# Designing a nanobody against a bacterial dodecin domain

The target is a bacterial dodecin domain-containing protein: MSIARVTEISATSPHGFDDAVKQGLKRASKTLRNIKGVWIKDQNGLVENGELKEFKVNMLVTFELEE

The starting nanobody, numbered sequentially along its chain: QVQLVESGGGLVQAGGSLRLSCAASGRTSSINIMGWFRQAPGKEREIVGAILGPRGSTYYADSVRGRVTISRDYAQNTVYLQMNSLKPEDTAVYYCAADGGREFVIISNSGDYDYWGQGTQVTVSS

Modelled complex:
């Protein structure tokens, strides 16, 4: 039986919110094992000259510790 | 360069309240996350909570959930940690930390924070 854990991650992309989630999970997988799900907590965009330039997400990542 | 200075620590009776302050100065515009960590004697440094982004979304560790509140004064670049219903096990040195504008941060991971204050001692007596 595994123990489920949740941690919060902040990730940023210049391309989009979906990319921020994807790249964030990819980098999280280098540290967290057995990632099972994600809950998007918050999304923030930086706007410059009328254009979205930076896409930030705060997300809760569920992962499991194996016994 | 960012400098963080904690204040507000001290001795308090169990059940009491205390408010810690963390004043940030220097190149603070790059900070996305400001967090509070604590370290009790013989224990590893652990997250207490953090405040994220311009909207001030908050994270709290399970051990303190419901007893602490983090808030931010953007005009003074100051983050506060309000602690209520303090217990002897809350005795620790409390540290303020900030990221340096990282694209990826695990909120509870002290290694992902670039700037640290000197720490302020909180002692909770029974």
């Amino acid at each position: 039986m595994s123990i489920a854990r949740v941690t919060e991650i902040s990730a940023t992309s210049p391309h989009g919110f979906d990319d921020a989630v994807k790249q964030g999970l990819k980098r999280a997988s280098k540290t967290l094992r057995n990632i099972k799900g994600v809950w998007i907590k918050d999304q923030n965009g930086l706007v410059e000259n009328g254009e979205l330039k930076e896409f930030k997400v705060n997300m809760l990542v569920t992962f499991e510790l194996e016994e | 360069q960012v400098q963080l200075v904690e204040s507000g620590g001290g001795l308090v009776q169990a059940g009491g309240s205390l408010r810690l302050s963390c004043a940030a100065s220097g190149r603070t515009s790059s900070i996305n996350i400001m967090g509070w960590f604590r370290q009790a004697p013989g224990k590893e440094r652990e997250i207490v909570g953090a405040i994220l982004g311009p909207r001030g979304s908050t994270y709290y560790a399970d051990s303190v959930r419901g007893r602490v509140t983090i808030s931010r004064d953007y005009a003074q670049n100051t983050v506060y940690l309000q602690m209520n219903s303090l217990k002897p096990e809350d005795t620790a040195v409390y540290y303020c930390a900030a990221d340096g504008g990282r694209e990826f941060v695990i909120i509870s991971n002290s290694g992902d924070y670039d700037y640290w204050g000197q720490g302020t001692q909180v002692t909770v007596s029974s």

All structures and changes in binding described here are computed, with no experiment to confirm them.

## Step 1: L52Y

Binder L52, in CDR2, only grazes target E8 and N58. What does L52Y do?

It gives a better predicted binder and becomes the template, the design on which further mutations are made. Y52 packs against E8 and N58 and hydrogen-bonds to target E8 and K41. Its longer reach and hydroxyl probably suit this polar patch.

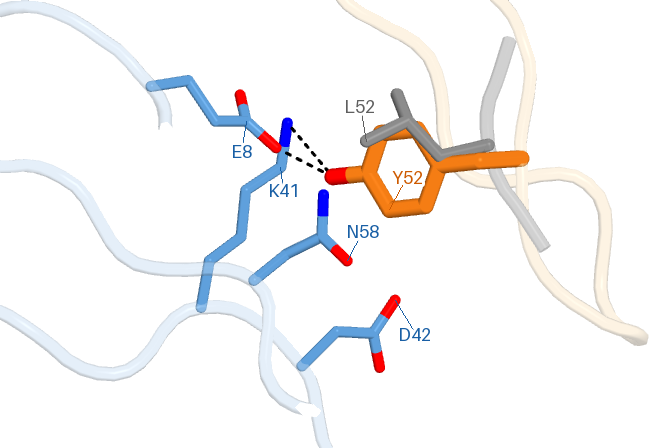
L52Y with target E8, K41, D42 and N58, showing the old side chain in gray, the new one in orange and the target in blue. Each close-up shows one of several predicted models, with close polar atoms joined by dashes; the text follows the consensus of the predictions, so the two can differ.

## Step 2: F104W

Binder F104, in CDR3, sits against I9 on a target strand and G24, R27 and A28 on a helix. How does F104W fare?

The predicted loss is large, and the template stands. No reliable binding pose emerges, so contacts cannot explain the result, though the larger ring may not fit between strand and helix.

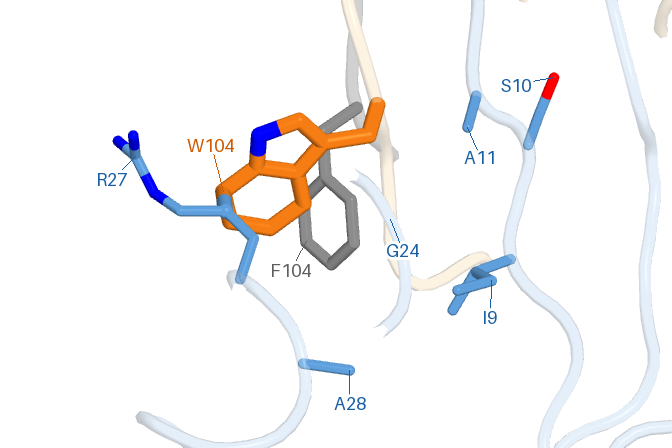
F104W with target I9, G24, R27 and A28.

## Step 3: I106E

Binder I106, in CDR3, leans on target T31. What happens when I106E puts a charge there?

The ranking is essentially unchanged, and the template stays. E106 hydrogen-bonds to target T7, while the T31 contact goes and binder N32 stops packing against target K56. These changes may cancel out.

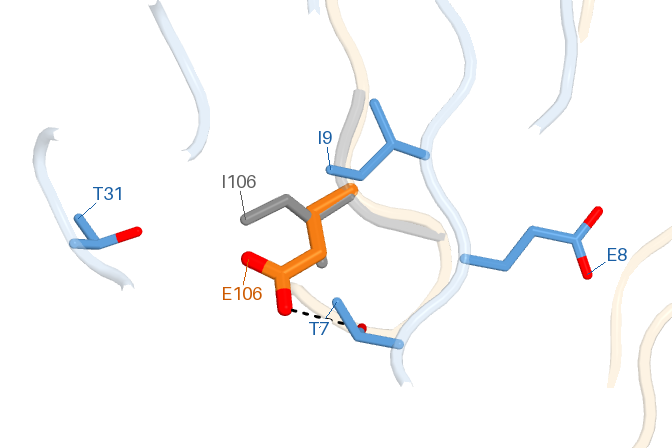
I106E with target T7, E8, I9 and T31.

## Step 4: I33V

Binder I33, in CDR1, just brushes target S10. What comes of shortening it with I33V?

The design ranks far lower, has no dependable pose and is dropped. So faint a contact does not explain this; isoleucine may support the nanobody's own loops.

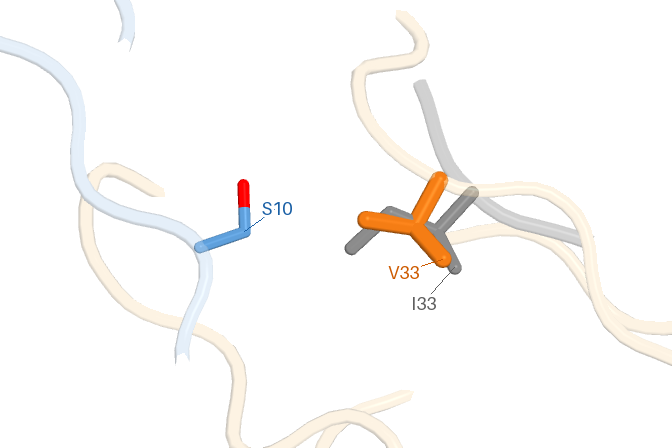
I33V with target S10.

## Step 5: I107V

Binder I107, in CDR3, packs against target E8 and pairs with it backbone to backbone. Does I107V change anything?

It yields a poorer predicted binder and is set aside. V107 keeps both interactions, and binder Y52 adds packing against target K41, so the contacts leave the loss unexplained. Perhaps valine fills the space less well.

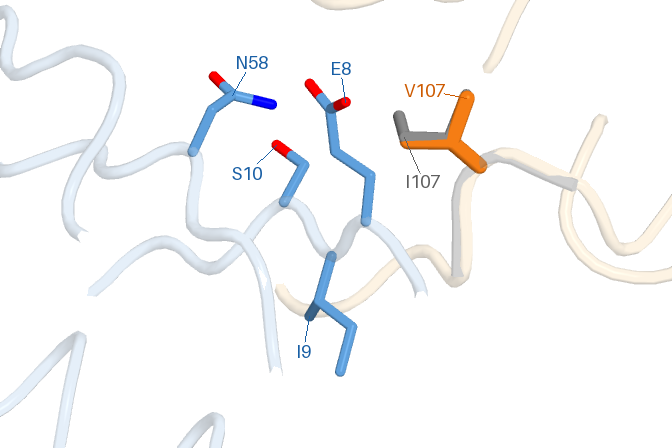
I107V with target E8, I9, S10 and N58.

## Step 6: P54L+S57L

In CDR2, binder P54 rests against target N44, and binder S57 hydrogen-bonds to target D42. What follows from P54L+S57L?

A predicted loss follows, leaving the template as it is. L54 keeps the N44 packing and adds a backbone hydrogen bond to it. L57 and binder Y52 pack against target K41, and L57 against D42, but the serine's bond is gone. Covering an aspartate with leucine may be costly, although neither mutation is tested alone.

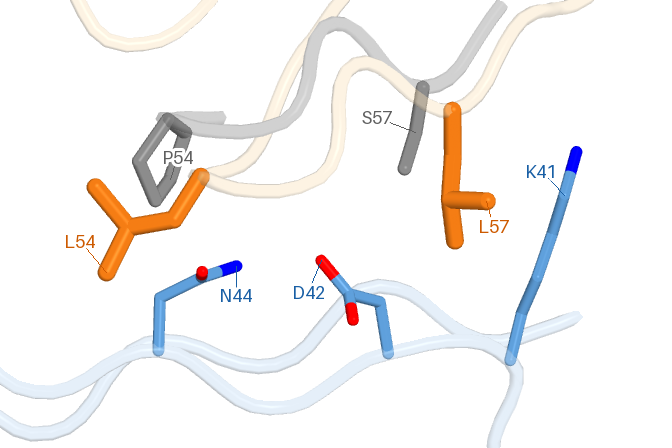
P54L+S57L with target K41, D42 and N44.

## Step 7: Y59A+I106L

Binder Y59, in CDR2, lies against target E8, and binder I106 against target T31. Where does Y59A+I106L rank?

It ranks lower and is not kept. A59 only skims target E8 and K41, and L106 only skims T7, E8, I9 and T31, though binder Y52 gains packing against K41. Looser packing at either mutated site could be responsible.

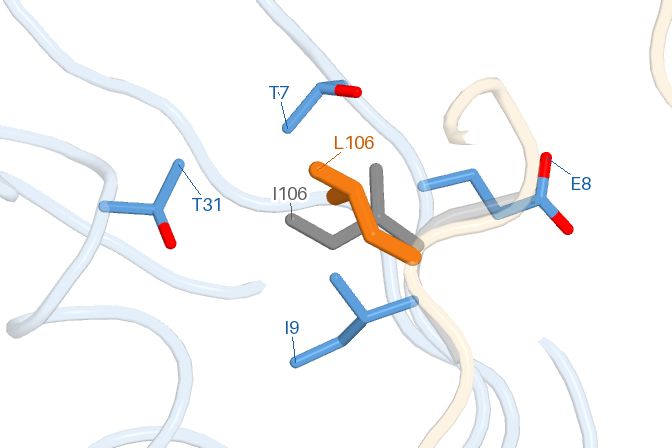
I106L with target T7, E8, I9 and T31.

## Step 8: N32W

Binder N32, in CDR1, packs against target K56. What does the much bulkier N32W do?

The result is a predicted gain, and W32 joins Y52 in the template. Tryptophan keeps the K56 contact and also reaches target N44. Its broad ring probably covers more of the sheet, including the hydrocarbon stem of the lysine.

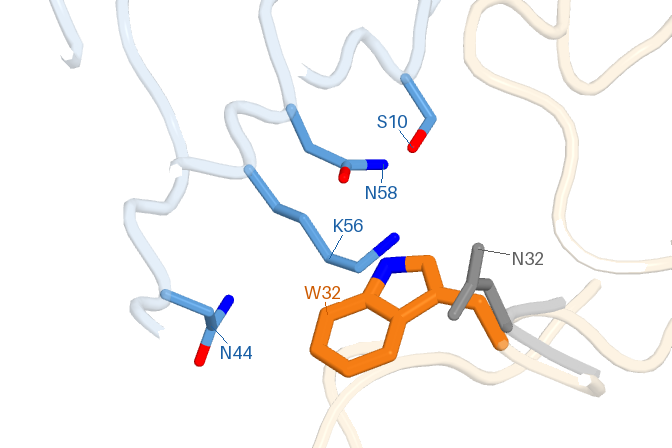
N32W with target S10, N44, K56 and N58.

## Step 9: Y52F+I107V

Binder Y52 now hydrogen-bonds to target E8 and K41 and packs against D42 and N58, while binder I107 pairs with and packs against E8. What is the effect of Y52F+I107V?

The pair ranks lower and is discarded. F52 packs against E8 and N58 but cannot make the hydrogen bonds, and binder P54 loses target N44. V107 keeps its contacts. The missing hydroxyl may matter, but I107V already ranked lower alone.

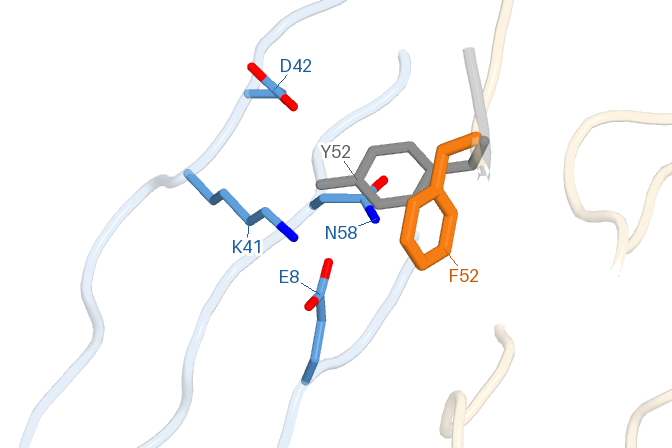
Y52F with target E8, K41, D42 and N58.

## Step 10: F104W

Binder F104 still sits against target I9, G24, R27 and A28. How does F104W behave with W32 present?

It makes a far poorer predicted binder, so phenylalanine stays. W104 touches I9 and R27 but loses G24 and A28. Those small helix residues seem to form a shallow seat that fits phenylalanine more closely.

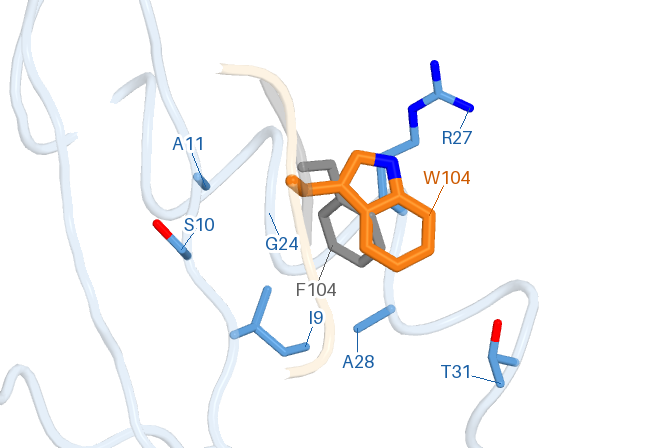
F104W with target I9, G24, R27, A28 and T31.

## Step 11: Y59H+F104W

Binder Y59 packs against target E8, and binder F104 against target I9, G24, R27 and A28. What does Y59H+F104W bring?

It brings a predicted loss, and the template holds. W104 lies against target A11 and R27, again missing G24 and A28. H59 keeps the E8 packing and adds a hydrogen bond to it. The drop is milder than with F104W alone, so histidine may partly compensate.

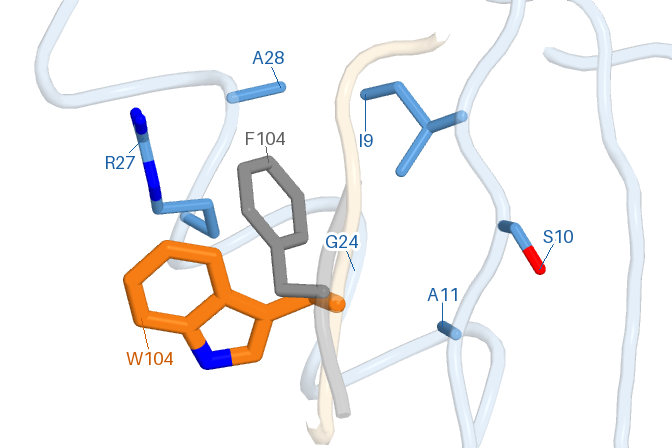
F104W with target I9, A11, G24, R27 and A28.

## Step 12: P54M+I106E

Binder P54 packs against target N44, while binder I106 now makes only glancing contact with target T7, E8 and I9. How does P54M+I106E compare?

It ranks higher, and both mutations enter the template. M54 makes a backbone hydrogen bond to N44 and reaches the hydrophobic target L46. E106 hydrogen-bonds to T7 and packs against it. Replacing proline frees a backbone NH, and methionine suits a leucine neighbor. I106E was neutral earlier, which hints at M54, but that was on another template and the credit remains shared.

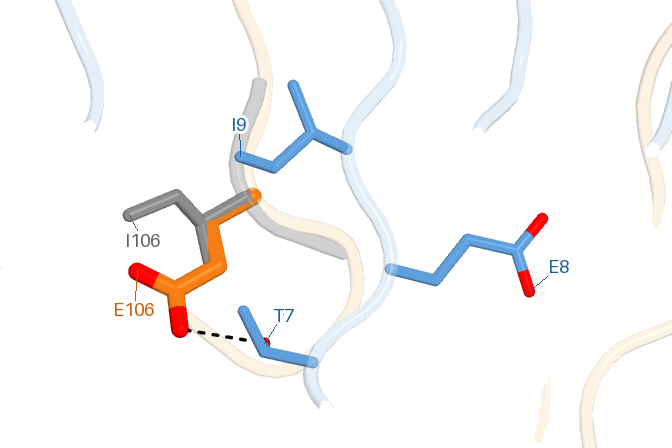
I106E with target T7, E8 and I9.

## Step 13: E103R

Binder E103, in CDR3, pairs backbone to backbone with target T12. What does reversing its charge with E103R do?

Predicted binding stays about level, and E103 is retained. R103 keeps the pairing and adds packing against target T12 and P14. The main chain probably does the important work here.

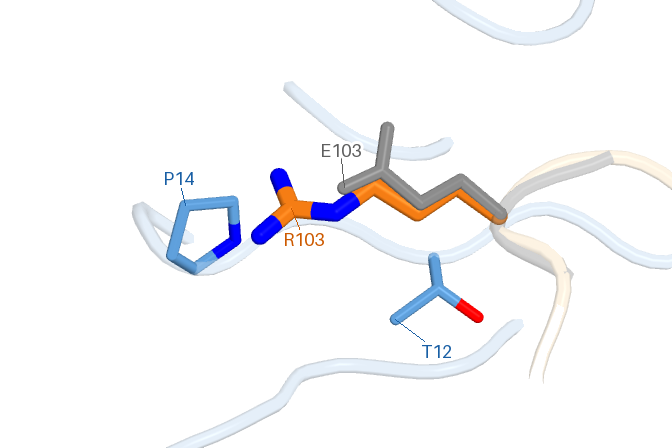
E103R with target T12 and P14.

## Step 14: T58P

Binder T58, in CDR2, makes a backbone hydrogen bond to target K41. What happens with T58P?

This is a poorer predicted binder and is not carried forward. P58, which has no backbone NH, loses the bond and hardly meets K41. Binder R55 gains a backbone hydrogen bond to target N44, and binder S57 to K41 and D42. However, binder Y52 loses its K41 bond and E8 packing, and binder W32 loses target L46. Proline appears to shift the loop.

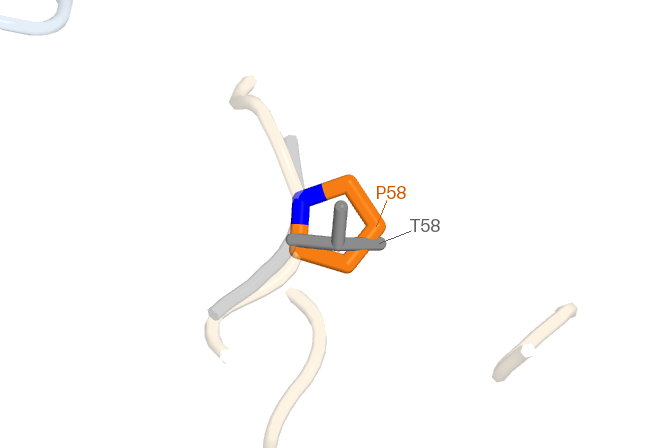
T58P, with no target residue near enough to draw.

## Step 15: G53T+E106Q

Binder G53, in CDR2, lightly touches target N44, and binder E106 bonds to and packs against target T7. How does G53T+E106Q turn out?

It ranks far lower, and the template remains. Q106 keeps the T7 bond and packs against target I9, while T53 makes no lasting contact. Binder Y52 loses its K41 bond and D42 packing, and binder M54 trades its N44 bond for packing. These losses cluster in CDR2, suggesting that the loop needs glycine, though G53T is not isolated.

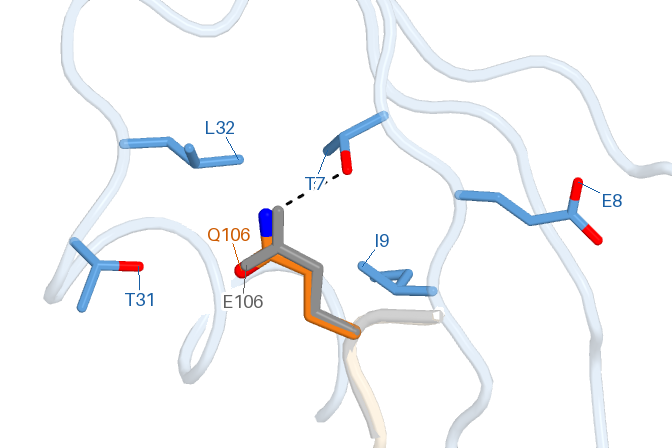
E106Q with target T7, E8, I9, T31 and L32.

## Step 16: Y52F+E103I

Binder Y52 hydrogen-bonds to target E8 and K41 and packs against both, plus D42 and N58. Binder E103 pairs with the target T12 backbone. What does Y52F+E103I do?

A large predicted loss results, and the template is unchanged. I103 keeps the pairing and packs against T12, but F52 retains only its E8 and N58 packing. Binder W32 loses target L46, and binder M54 its N44 bond. The hydroxyl is again a suspect, although isoleucine may contribute.

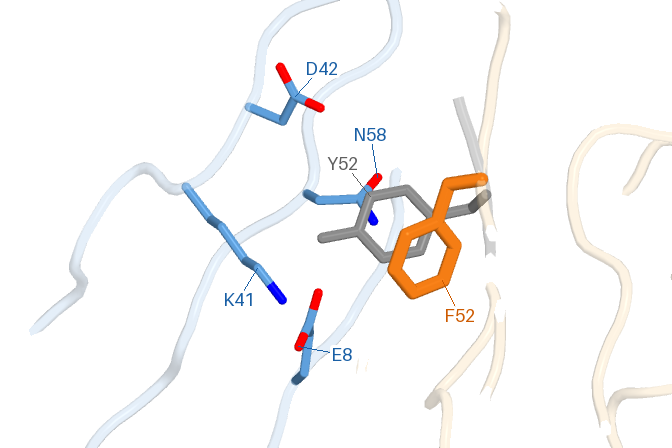
Y52F with target E8, K41, D42 and N58.

## The resulting design

The best design carries N32W+L52Y+P54M+I106E and ranks far higher than the start, with moderate confidence in its predicted interface.

Its sequence: QVQLVESGGGLVQAGGSLRLSCAASGRTSSIWIMGWFRQAPGKEREIVGAIYGMRGSTYYADSVRGRVTISRDYAQNTVYLQMNSLKPEDTAVYYCAADGGREFVEISNSGDYDYWGQGTQVTVSS

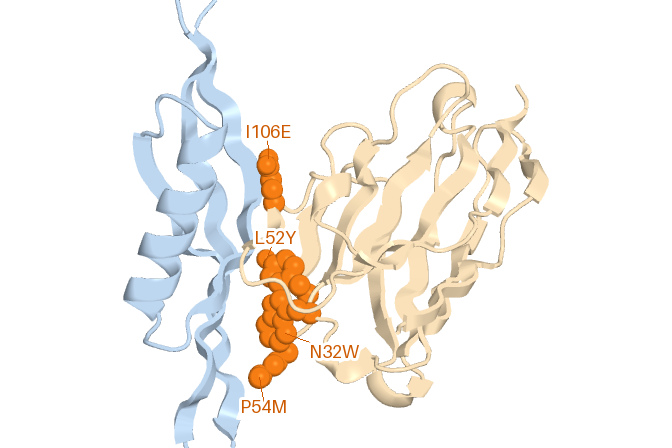
The final complex, with the target in pale blue, the binder in pale orange and the side chains that differ from the start as orange spheres.

## What this target wants

The predictions favor a CDR3 that runs along the target's strand, with the backbones of binder E103, V105 and I107 bonding to target T12, S10 and E8. Binder position 104 wants phenylalanine between strand and helix, and 107 prefers isoleucine to valine. Position 103 tolerates either charge, and 106 accepts a glutamate that bonds to target T7.

On the sheet, they favor large side chains: binder Y52 with its hydroxyl at target E8 and K41, binder W32 across target N44, L46 and K56, and, less certainly, binder M54 against L46. The best design also keeps binder Y59 on target E8, the backbone bond from binder T58 to target K41, and polar partners for target D42: a salt bridge from binder R55 and a hydrogen bond from binder S57.

They argue against tryptophan at binder position 104, valine at 33 and proline at 58. Replacing binder G53 or S57, cutting Y59 to alanine and removing the Y52 hydroxyl also look risky, though that evidence comes only from paired mutations.